# Antibody mutations against Blochmannia sulfurtransferase

Target sequence: MNQDKTNIITDLNGYLINTQDWNEKIAIKLAQSEGIILNSIHWKIIYFVRMFYQEYSMFPKIQTLINIIATQHNQKKGNSRYLIQLFPKKSVAQQIAKIAGLPKPKKCL

Starting antibody, numbered sequentially along each chain: VH: QVQLVESGGGVVKPGGSLRVSCVVSGFTFLISIMHWVRQAPGKGLEWVSSILALEGYTNYAESVKGRFTISRDNAKNSLYLQMNSLRAEDTAVYYCARVNELLGGHLVFDPWGQGTLVTVSS VL: QAVVTQPPSVSGAPGQRVIISCTGSGSNTLRGNSVHWYQQLPGTAPKLLIYGNNKRASGVPDRFSGSKSGTSASLAITGLQAEDEADYYCQSYLKGNPAVFGGGTKLTVL

Computed backbone of the complex, before any changes:
């Protein structure tokens, strides 16, 4: 049994203040606030972007995420429309970063 | 079964060059971040370099920047470390290791190869 | 490996419990960062033991456990066996270094 709401400190836009506080329970709550129930494909993307950020100190290009999905699943799911279905708000990158407990991505460059 | 097999270690003089290789099987190399980690004789583990095979993103420890180059050949499921301007302190067993993405998105190495010894001596 | 500290050695008799610590030093802190543990048997490559502070890797017996408290992490081994004699390394993510290892702890089984 763990305390849920008292340990989540976010900015006004819902990004974790300290990305090092992130865990899977926090991710579920961040996703719920975005209207998302995380499935196995969501988790693979979330884990990849967290791993990538730890390695390179940057958010990966959206095309990289599309290529990851295409490599692990079939090409029907390796496209931007499927990624938008998984993360449907106005910026896919921003929504993923928020749920993954990463800083807000700069505009995709 | 996942396997990582290093090769190409040997004896080289200071200032020399050597390339070590790692051939992998049993997992999807293309989407993996592969690492080199070294261990000087009788010493601890030191991270050296990493590469994402799919898109060639690389990273290096400060101690090797400008001297070492990590690369891969995706068709051969092979990882390489080109080591130039070698120094005595580069003497170590060089391991290749895979980040296991299924372990919660952590930068954890699972598995490791058995290593290849590089000796830099005059 | 200056920024993450482990005791250089620990020892215990068969059947006993030992604890190996992993502590961040200087401006390094383990708060929010996961700590991972590797076992290196003599003459072999390291093997993943514990990841994410307290999760056992596949095939690791439950007598191995990990924990984290504030700026420190611990690996506990209960029911100590002769084959546990090895070097143990903690690993974390630290600013400027994606994979920082502790200096290692030699476990001797008496």
């Amino acid at each position: 049994m763990n305390q849920d709401k008292t340990n989540i400190i976010t900015d006004l836009n819902g990004y974790l203040i300290n990305t090092q506080d992130w865990n899977e329970k926090i991710a579920i709550k961040l996703a719920q606030s975005e209207g998302i129930i995380l499935n196995s494909i969501h988790w693979k993307i979330i884990y990849f972007v967290r791993m990538f950020y730890q390695e390179y100190s940057m958010f990966p290009k959206i095309q990289t995420l599309i290529n990851i999905i295409a490599t692990q699943h079939n090409q029907k799911k390796g496209n931007s429309r499927y990624l938008i279905q998984l993360f449907p708000k106005k910026s896919v990158a921003q929504q993923i970063a928020k749920i993954a407990g990463l800083p807000k991505p700069k505009k995709c460059l | 079964q996942v396997q990582l097999v290093e090769s190409g270690g040997g004896v080289v003089k200071p200032g020399g060059s050597l390339r070590v290789s790692c051939v992998v099987s049993g997992f999807t190399f293309l989407i993996s971040i592969m690492h080199w980690v070294r261990q000087a004789p009788g010493k601890g583990l030191e991270w050296v370099s990493s590469i994402l095979a799919l898109e060639g993103y690389t990273n290096y420890a400060e101690s090797v920047k400008g001297r070492f180059t990590i690369s891969r050949d995706n068709a051969k499921n092979s990882l390489y470390l080109q080591m130039n301007s070698l120094r005595a302190e580069d003497t170590a067993v060089y391991y290749c290791a895979r980040v296991n993405e299924l372990l919660g998105g952590h930068l954890v190495f699972d598995p490791w190869g058995q290593g290849t010894l590089v000796t830099v001596s005059s | 490996q200056a920024v993450v500290t482990q005791p250089p050695s620990v020892s215990g008799a068969p059947g006993q419990r030992v604890i190996i610590s992993c502590t961040g030093s200087g401006s390094n802190t383990l708060r929010g960062n996961s700590v991972h543990w590797y076992q290196q048997l003599p003459g072999t490559a390291p093997k993943l033991l514990i990841y994410g502070n307290n999760k056992r890797a596949s095939g690791v017996p439950d007598r191995f456990s990990g924990s984290k408290s504030g700026t420190s992490a611990s690996l506990a081994i209960t029911g100590l066996q002769a084959e546990d004699e090895a070097d143990y390394y903690c690993q974390s993510y630290l600013k400027g270094n994606p994979a920082v290892f502790g200096g290692g702890t030699k476990l001797t089984v008496l």

All structures and binding effects described here are computed predictions, not measurements.

## Heavy-chain L103K

Is L103K bad news for predicted binding? No, good news: it improves.

Heavy-chain Leu103, in CDR-H3, has no lasting target contact, while lysine grazes target Glu24. Nearby, heavy-chain Gly104 gains a backbone hydrogen bond to Glu24, and heavy-chain Glu101 settles against target Tyr47. A positive charge near the glutamate may help seat the loop, outweighing hydrogen bonds lost at target Glu55. This mutant becomes the reference.

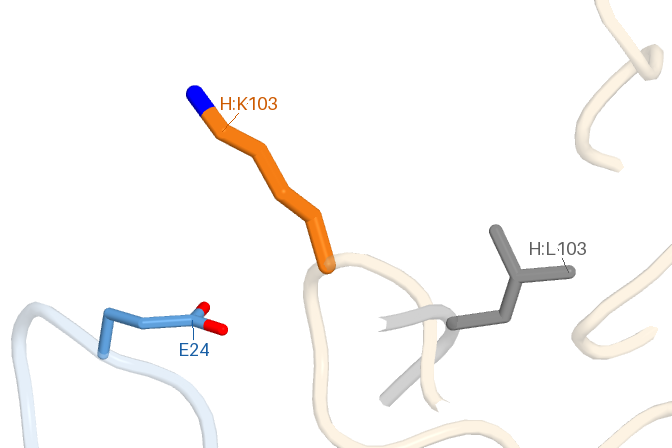
Heavy-chain L103K beside target Glu24, with the old side chain gray, the new one orange and target residues blue. The close-ups each come from a single predicted structure, whose polar contacts are dashed; a bond that most other predictions lack is treated as absent in the text.

## Heavy-chain E101L/L107P with light-chain G96K

Is this mutant's predicted binding stronger or weaker? Much weaker.

Heavy-chain Glu101 rests on target Tyr47 and forms a salt bridge with target Arg50; leucine instead meets target Phe48 and Gln72. Proline at heavy-chain 107 keeps target Met51 but loses Gln54, which the new light-chain Lys96 only brushes. The antibody shifts, perhaps because CDR-H3 is reshaped, though no single mutation can be blamed. The reference stays.

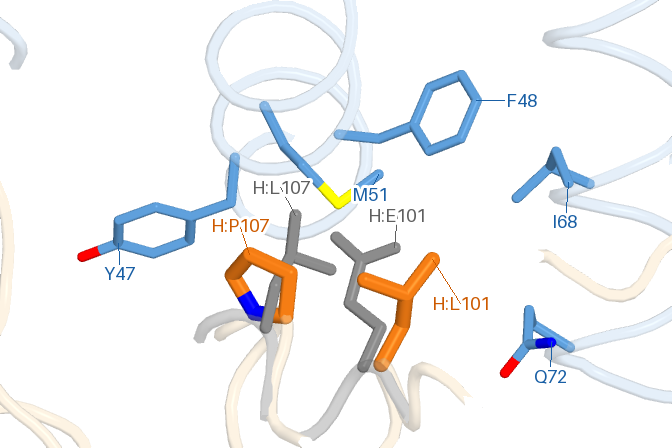
Heavy-chain E101L/L107P with target Tyr47, Phe48, Met51, Ile68 and Gln72.

## Heavy-chain E101P

Is E101P expected to harm or help the complex? It harms it greatly.

Proline lies against target Met51, giving up the glutamate's contacts with target Tyr47 and Arg50. Heavy-chain Gly104 also loses its bond to target Glu24. Proline restricts the backbone, so it plausibly distorts the loop. The mutation is dropped.

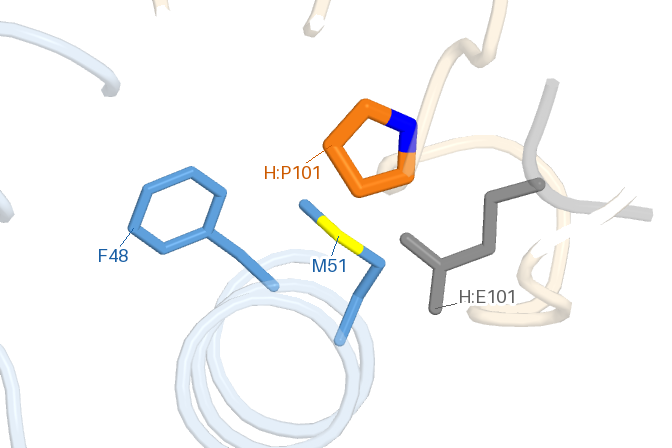
Heavy-chain E101P near target Phe48 and Met51.

## Light-chain G32Y

Does G32Y spell trouble for predicted binding? No, it is about neutral.

Light-chain Gly32, in CDR-L1, hydrogen-bonds through its backbone to target Gln20, which tyrosine merely skims. Heavy-chain Ser50 and light-chain Pro98 gain contacts with target Glu55, possibly offsetting the loss. The reference is unchanged.

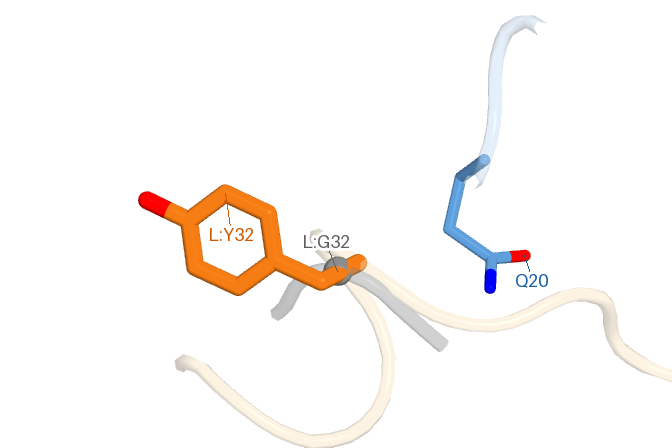
Light-chain G32Y beside target Gln20.

## Heavy-chain I33L/L54K

Which word fits the predicted binding of I33L/L54K, stronger or weaker? Weaker.

Heavy-chain Ile33, in CDR-H1, spans target Met51, Glu55 and Tyr56, whereas leucine reaches only Met51. In CDR-H2, heavy-chain Leu54 sits against target Ile68, while lysine just grazes target Asn67. The pose moves, and lost hydrophobic packing at either site could be responsible. Neither mutation is kept.

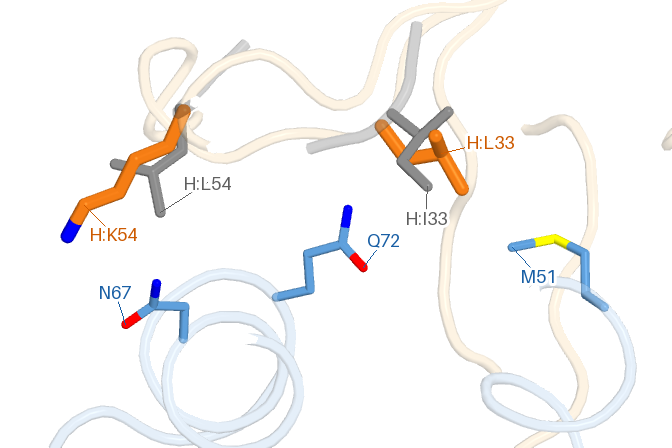
Heavy-chain I33L/L54K with target Met51, Asn67 and Gln72.

## Heavy-chain E101P/L107S

Is E101P/L107S harmful or helpful in the modelled complex? Very harmful.

Proline again gives up target Tyr47 and Arg50, this time for Phe48 and Met51. Heavy-chain Leu107 lies against target Met51 and Gln54, but serine hardly reaches Met51. Heavy-chain His35 also loses its hydrogen bond to target Glu55. E101P is severely damaging alone, so this says little about serine. The reference holds.

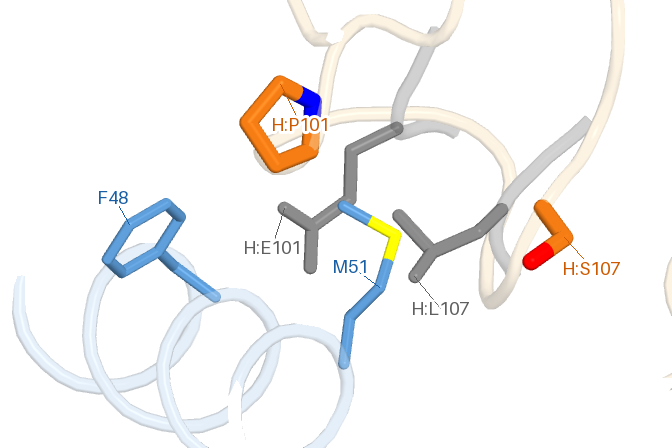
Heavy-chain E101P/L107S near target Phe48 and Met51.

## Heavy-chain S50Y/Y57F

Is S50Y/Y57F bad news for predicted binding? Yes, it suffers badly.

In the reference, heavy-chain Ser50 lightly touches target Glu55, and heavy-chain Tyr57 stacks against target Phe52 and Tyr56, with a backbone hydrogen bond to the latter. The mutant has no reliable pose, so its contacts cannot be read. Tyrosine may be too bulky at position 50, or the hydroxyl at 57 may matter. Both mutations are discarded.

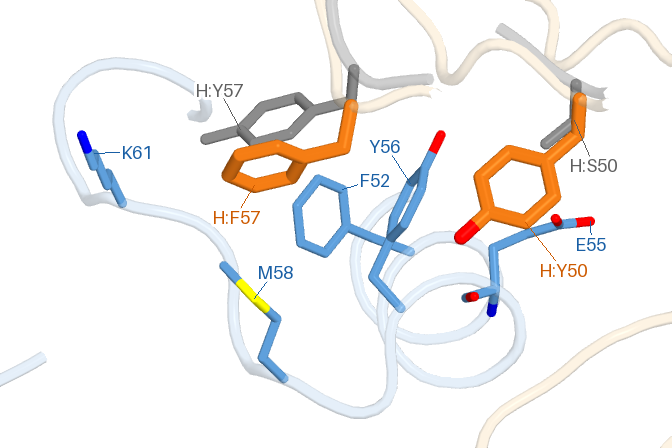
Heavy-chain S50Y/Y57F laid onto the reference pose, with target Phe52, Glu55, Tyr56, Met58 and Lys61.

## Heavy-chain E101P with light-chain G32N

Does this pair make predicted binding stronger or weaker? Far weaker.

Heavy-chain Pro101 once more trades target Tyr47 and Arg50 for Phe48 and Met51, and the loop's bond to target Glu24 disappears. Light-chain Asn32 rests on target Gln20 in place of glycine's backbone hydrogen bond. The proline probably accounts for the loss, and asparagine does not rescue it. Neither carries forward.

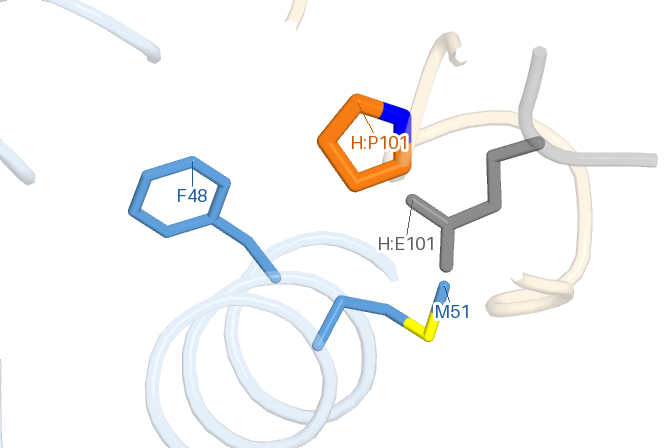
Heavy-chain E101P near target Phe48 and Met51.

## Heavy-chain I31Y with light-chain G32S

Are these mutations predicted to harm or help the complex? They harm it severely.

Heavy-chain Ile31, in CDR-H1, nestles against target Ile68 and Gln72; tyrosine lies on target Asn67 and Thr71 instead, and heavy-chain Glu55 loses its bond to Asn67. Light-chain Ser32 replaces the backbone bond to target Gln20 with only glancing contacts. Since that position tolerates tyrosine, I31Y is the likelier cause, though it is not tested alone. The reference stands.

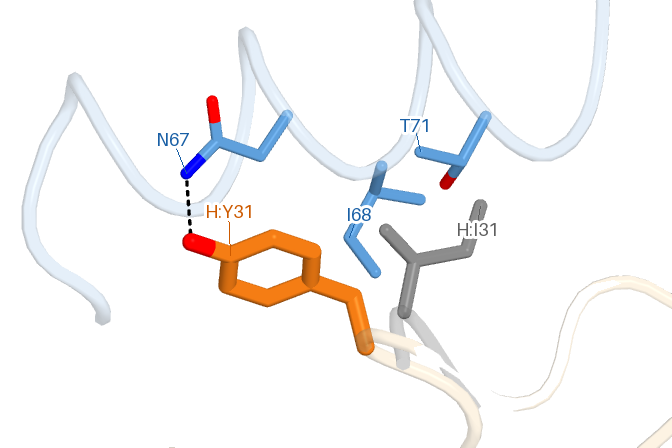
Heavy-chain I31Y with target Asn67, Ile68 and Thr71.

## Heavy-chain L52M/E55K

Is L52M/E55K a setback for predicted binding? Yes, a large one.

In the reference's CDR-H2, heavy-chain Leu52 presses against target Phe48 and Phe52, and heavy-chain Glu55 hydrogen-bonds to target Thr64 and Asn67. No dependable pose emerges for the mutant. Lysine cannot accept hydrogen bonds as glutamate does, and flexible methionine may fit the rings less well, but both explanations are inferences. The pair is dropped.

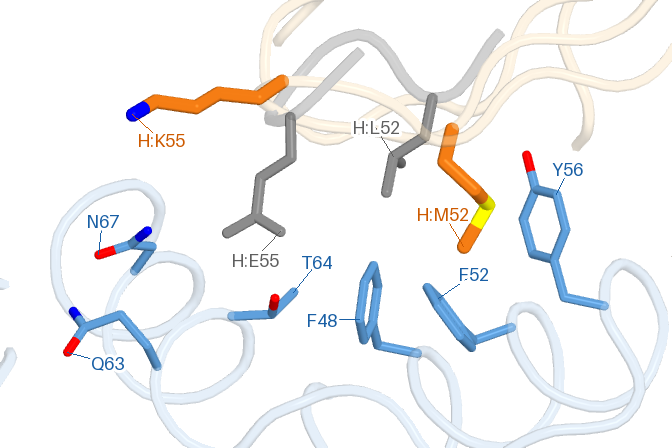
Heavy-chain L52M/E55K with target Phe48, Phe52, Tyr56, Gln63, Thr64 and Asn67.

## Heavy-chain L107S/F109L

Stronger or weaker: what is predicted for the binding of L107S/F109L? Stronger.

Heavy-chain Ser107 exchanges leucine's packing on target Met51 and Gln54 for side-chain and backbone hydrogen bonds to Gln54. Heavy-chain 109 makes no lasting target contact as either residue, so any effect there is presumably indirect. Serine suits a polar glutamine, but it forms no such bonds in the earlier E101P/L107S mutant, suggesting that the surrounding loop matters. The pair shares the credit, and this mutant becomes the reference.

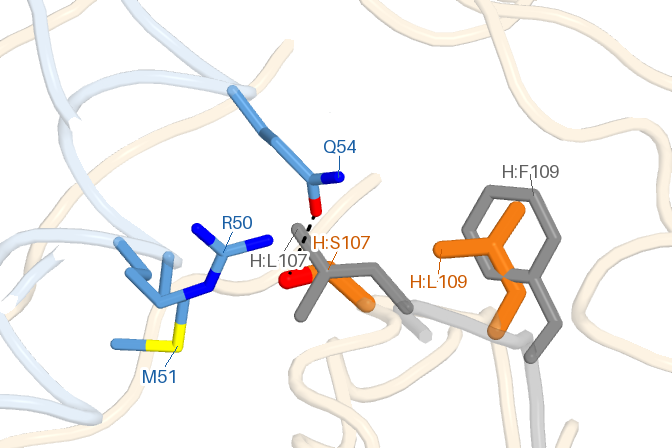
Heavy-chain L107S/F109L with target Arg50, Met51 and Gln54.

## Heavy-chain S50H/L52I/E101V

Is S50H/L52I/E101V harmful or helpful to the predicted complex? Helpful.

Heavy-chain His50 keeps serine's hydrogen bond to target Glu55 and adds packing against that residue and target Tyr56. Heavy-chain Ile52 retains target Phe48, Phe52 and the backbone bond to Tyr56, and now also leans on Tyr56. Heavy-chain Val101 covers target Tyr47 and Met51 just as glutamate does in the reference, which already lacks the salt bridge to target Arg50. A closer fit around Tyr56 may explain the gain, though no mutation is isolated. All three enter the reference.

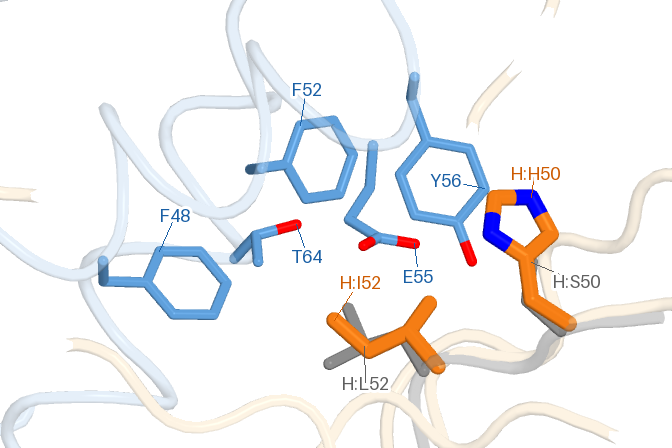
Heavy-chain S50H/L52I with target Phe48, Phe52, Glu55, Tyr56 and Thr64.

## Heavy-chain H50F/Y57D with light-chain K95Q

Is this combination bad news for predicted binding? Yes, it falls sharply.

The mutant cannot be placed on the target with confidence. Phenylalanine cannot supply heavy-chain His50's hydrogen bond to target Glu55. Aspartate removes heavy-chain Tyr57, which covers target Phe52, Tyr56 and Met58 and hydrogen-bonds to target Lys61. Light-chain Lys95 only brushes target Ser57, so the heavy-chain mutations seem the likelier causes. The reference remains.

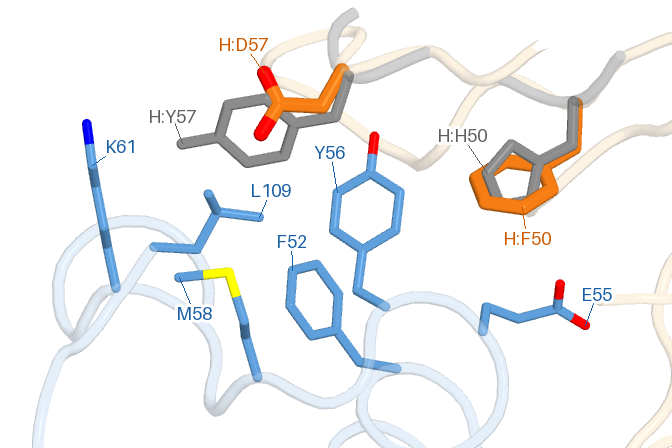
Heavy-chain H50F/Y57D with target Phe52, Glu55, Tyr56, Met58, Lys61 and Leu109.

## Heavy-chain I31T/G105P

Is binding expected to be stronger or weaker with I31T/G105P? Much weaker.

Heavy-chain Thr31 keeps target Thr71 and picks up Asn67, but loses isoleucine's hold on Ile68 and Gln72. In CDR-H3, proline presses on target Tyr47 and Arg50, which heavy-chain Gly105 only skims. The pose shifts, and heavy-chain Ile33 and His35 lose contacts with target Glu55. A more polar residue at 31 or a stiffer loop could each be responsible. Neither mutation is kept.

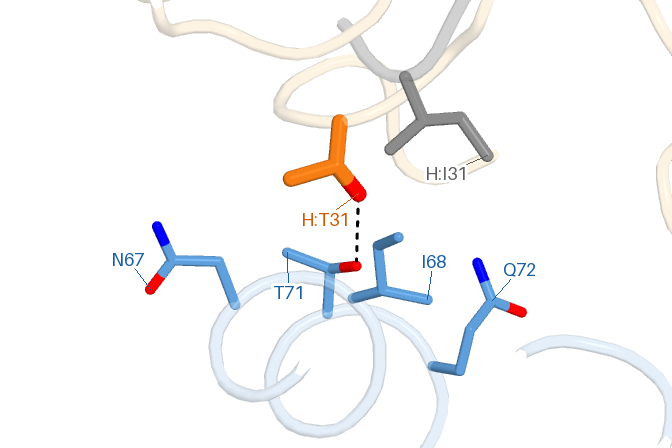
Heavy-chain I31T with target Asn67, Ile68, Thr71 and Gln72.

## What this target wants from a binder

The best design carries heavy-chain S50H/L52I/E101V/L103K/L107S/F109L and the original light chain. It has a confidently modelled interface and is predicted to bind far better than the start.

Final sequence: VH: QVQLVESGGGVVKPGGSLRVSCVVSGFTFLISIMHWVRQAPGKGLEWVSHIIALEGYTNYAESVKGRFTISRDNAKNSLYLQMNSLRAEDTAVYYCARVNVLKGGHSVLDPWGQGTLVTVSS VL: QAVVTQPPSVSGAPGQRVIISCTGSGSNTLRGNSVHWYQQLPGTAPKLLIYGNNKRASGVPDRFSGSKSGTSASLAITGLQAEDEADYYCQSYLKGNPAVFGGGTKLTVL

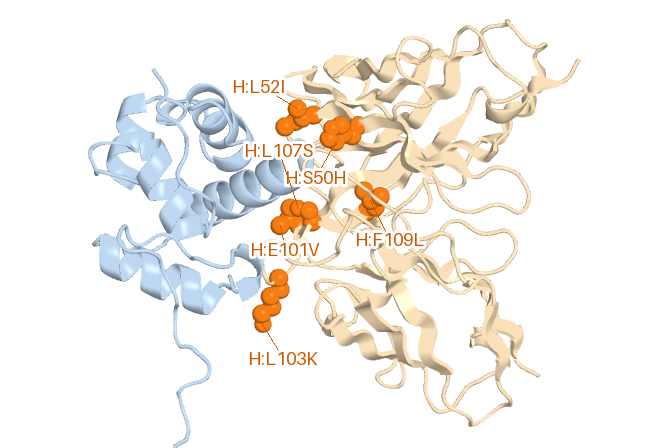
The whole final complex, with the target pale blue, the antibody pale orange and side chains that differ from the start as orange spheres.

The predictions favor a heavy chain that covers target Phe48, Met51, Phe52 and Tyr56 with hydrophobic side chains: branched Ile33, Ile52 and Val99, and aromatic Tyr57. Heavy-chain Ile31 extends this cover to target Ile68, and Val101 to target Tyr47, with no salt bridge required.

Around that patch they favor polar partners: heavy-chain His35 and His50 for target Glu55, heavy-chain Glu55 for target Thr64, and heavy-chain Ser107, accompanied by Leu109, for target Gln54. Lysine at heavy-chain 103 appears to help the neighboring Gly104 backbone reach target Glu24. The light chain contributes little beyond Pro98 against target Glu55.

The predictions disfavor proline in CDR-H3, most clearly at heavy-chain 101. On the less direct evidence of combined mutations, they also disfavor replacing heavy-chain Ile31 or Tyr57, tyrosine or phenylalanine at heavy-chain 50, and lysine at heavy-chain 54 or 55.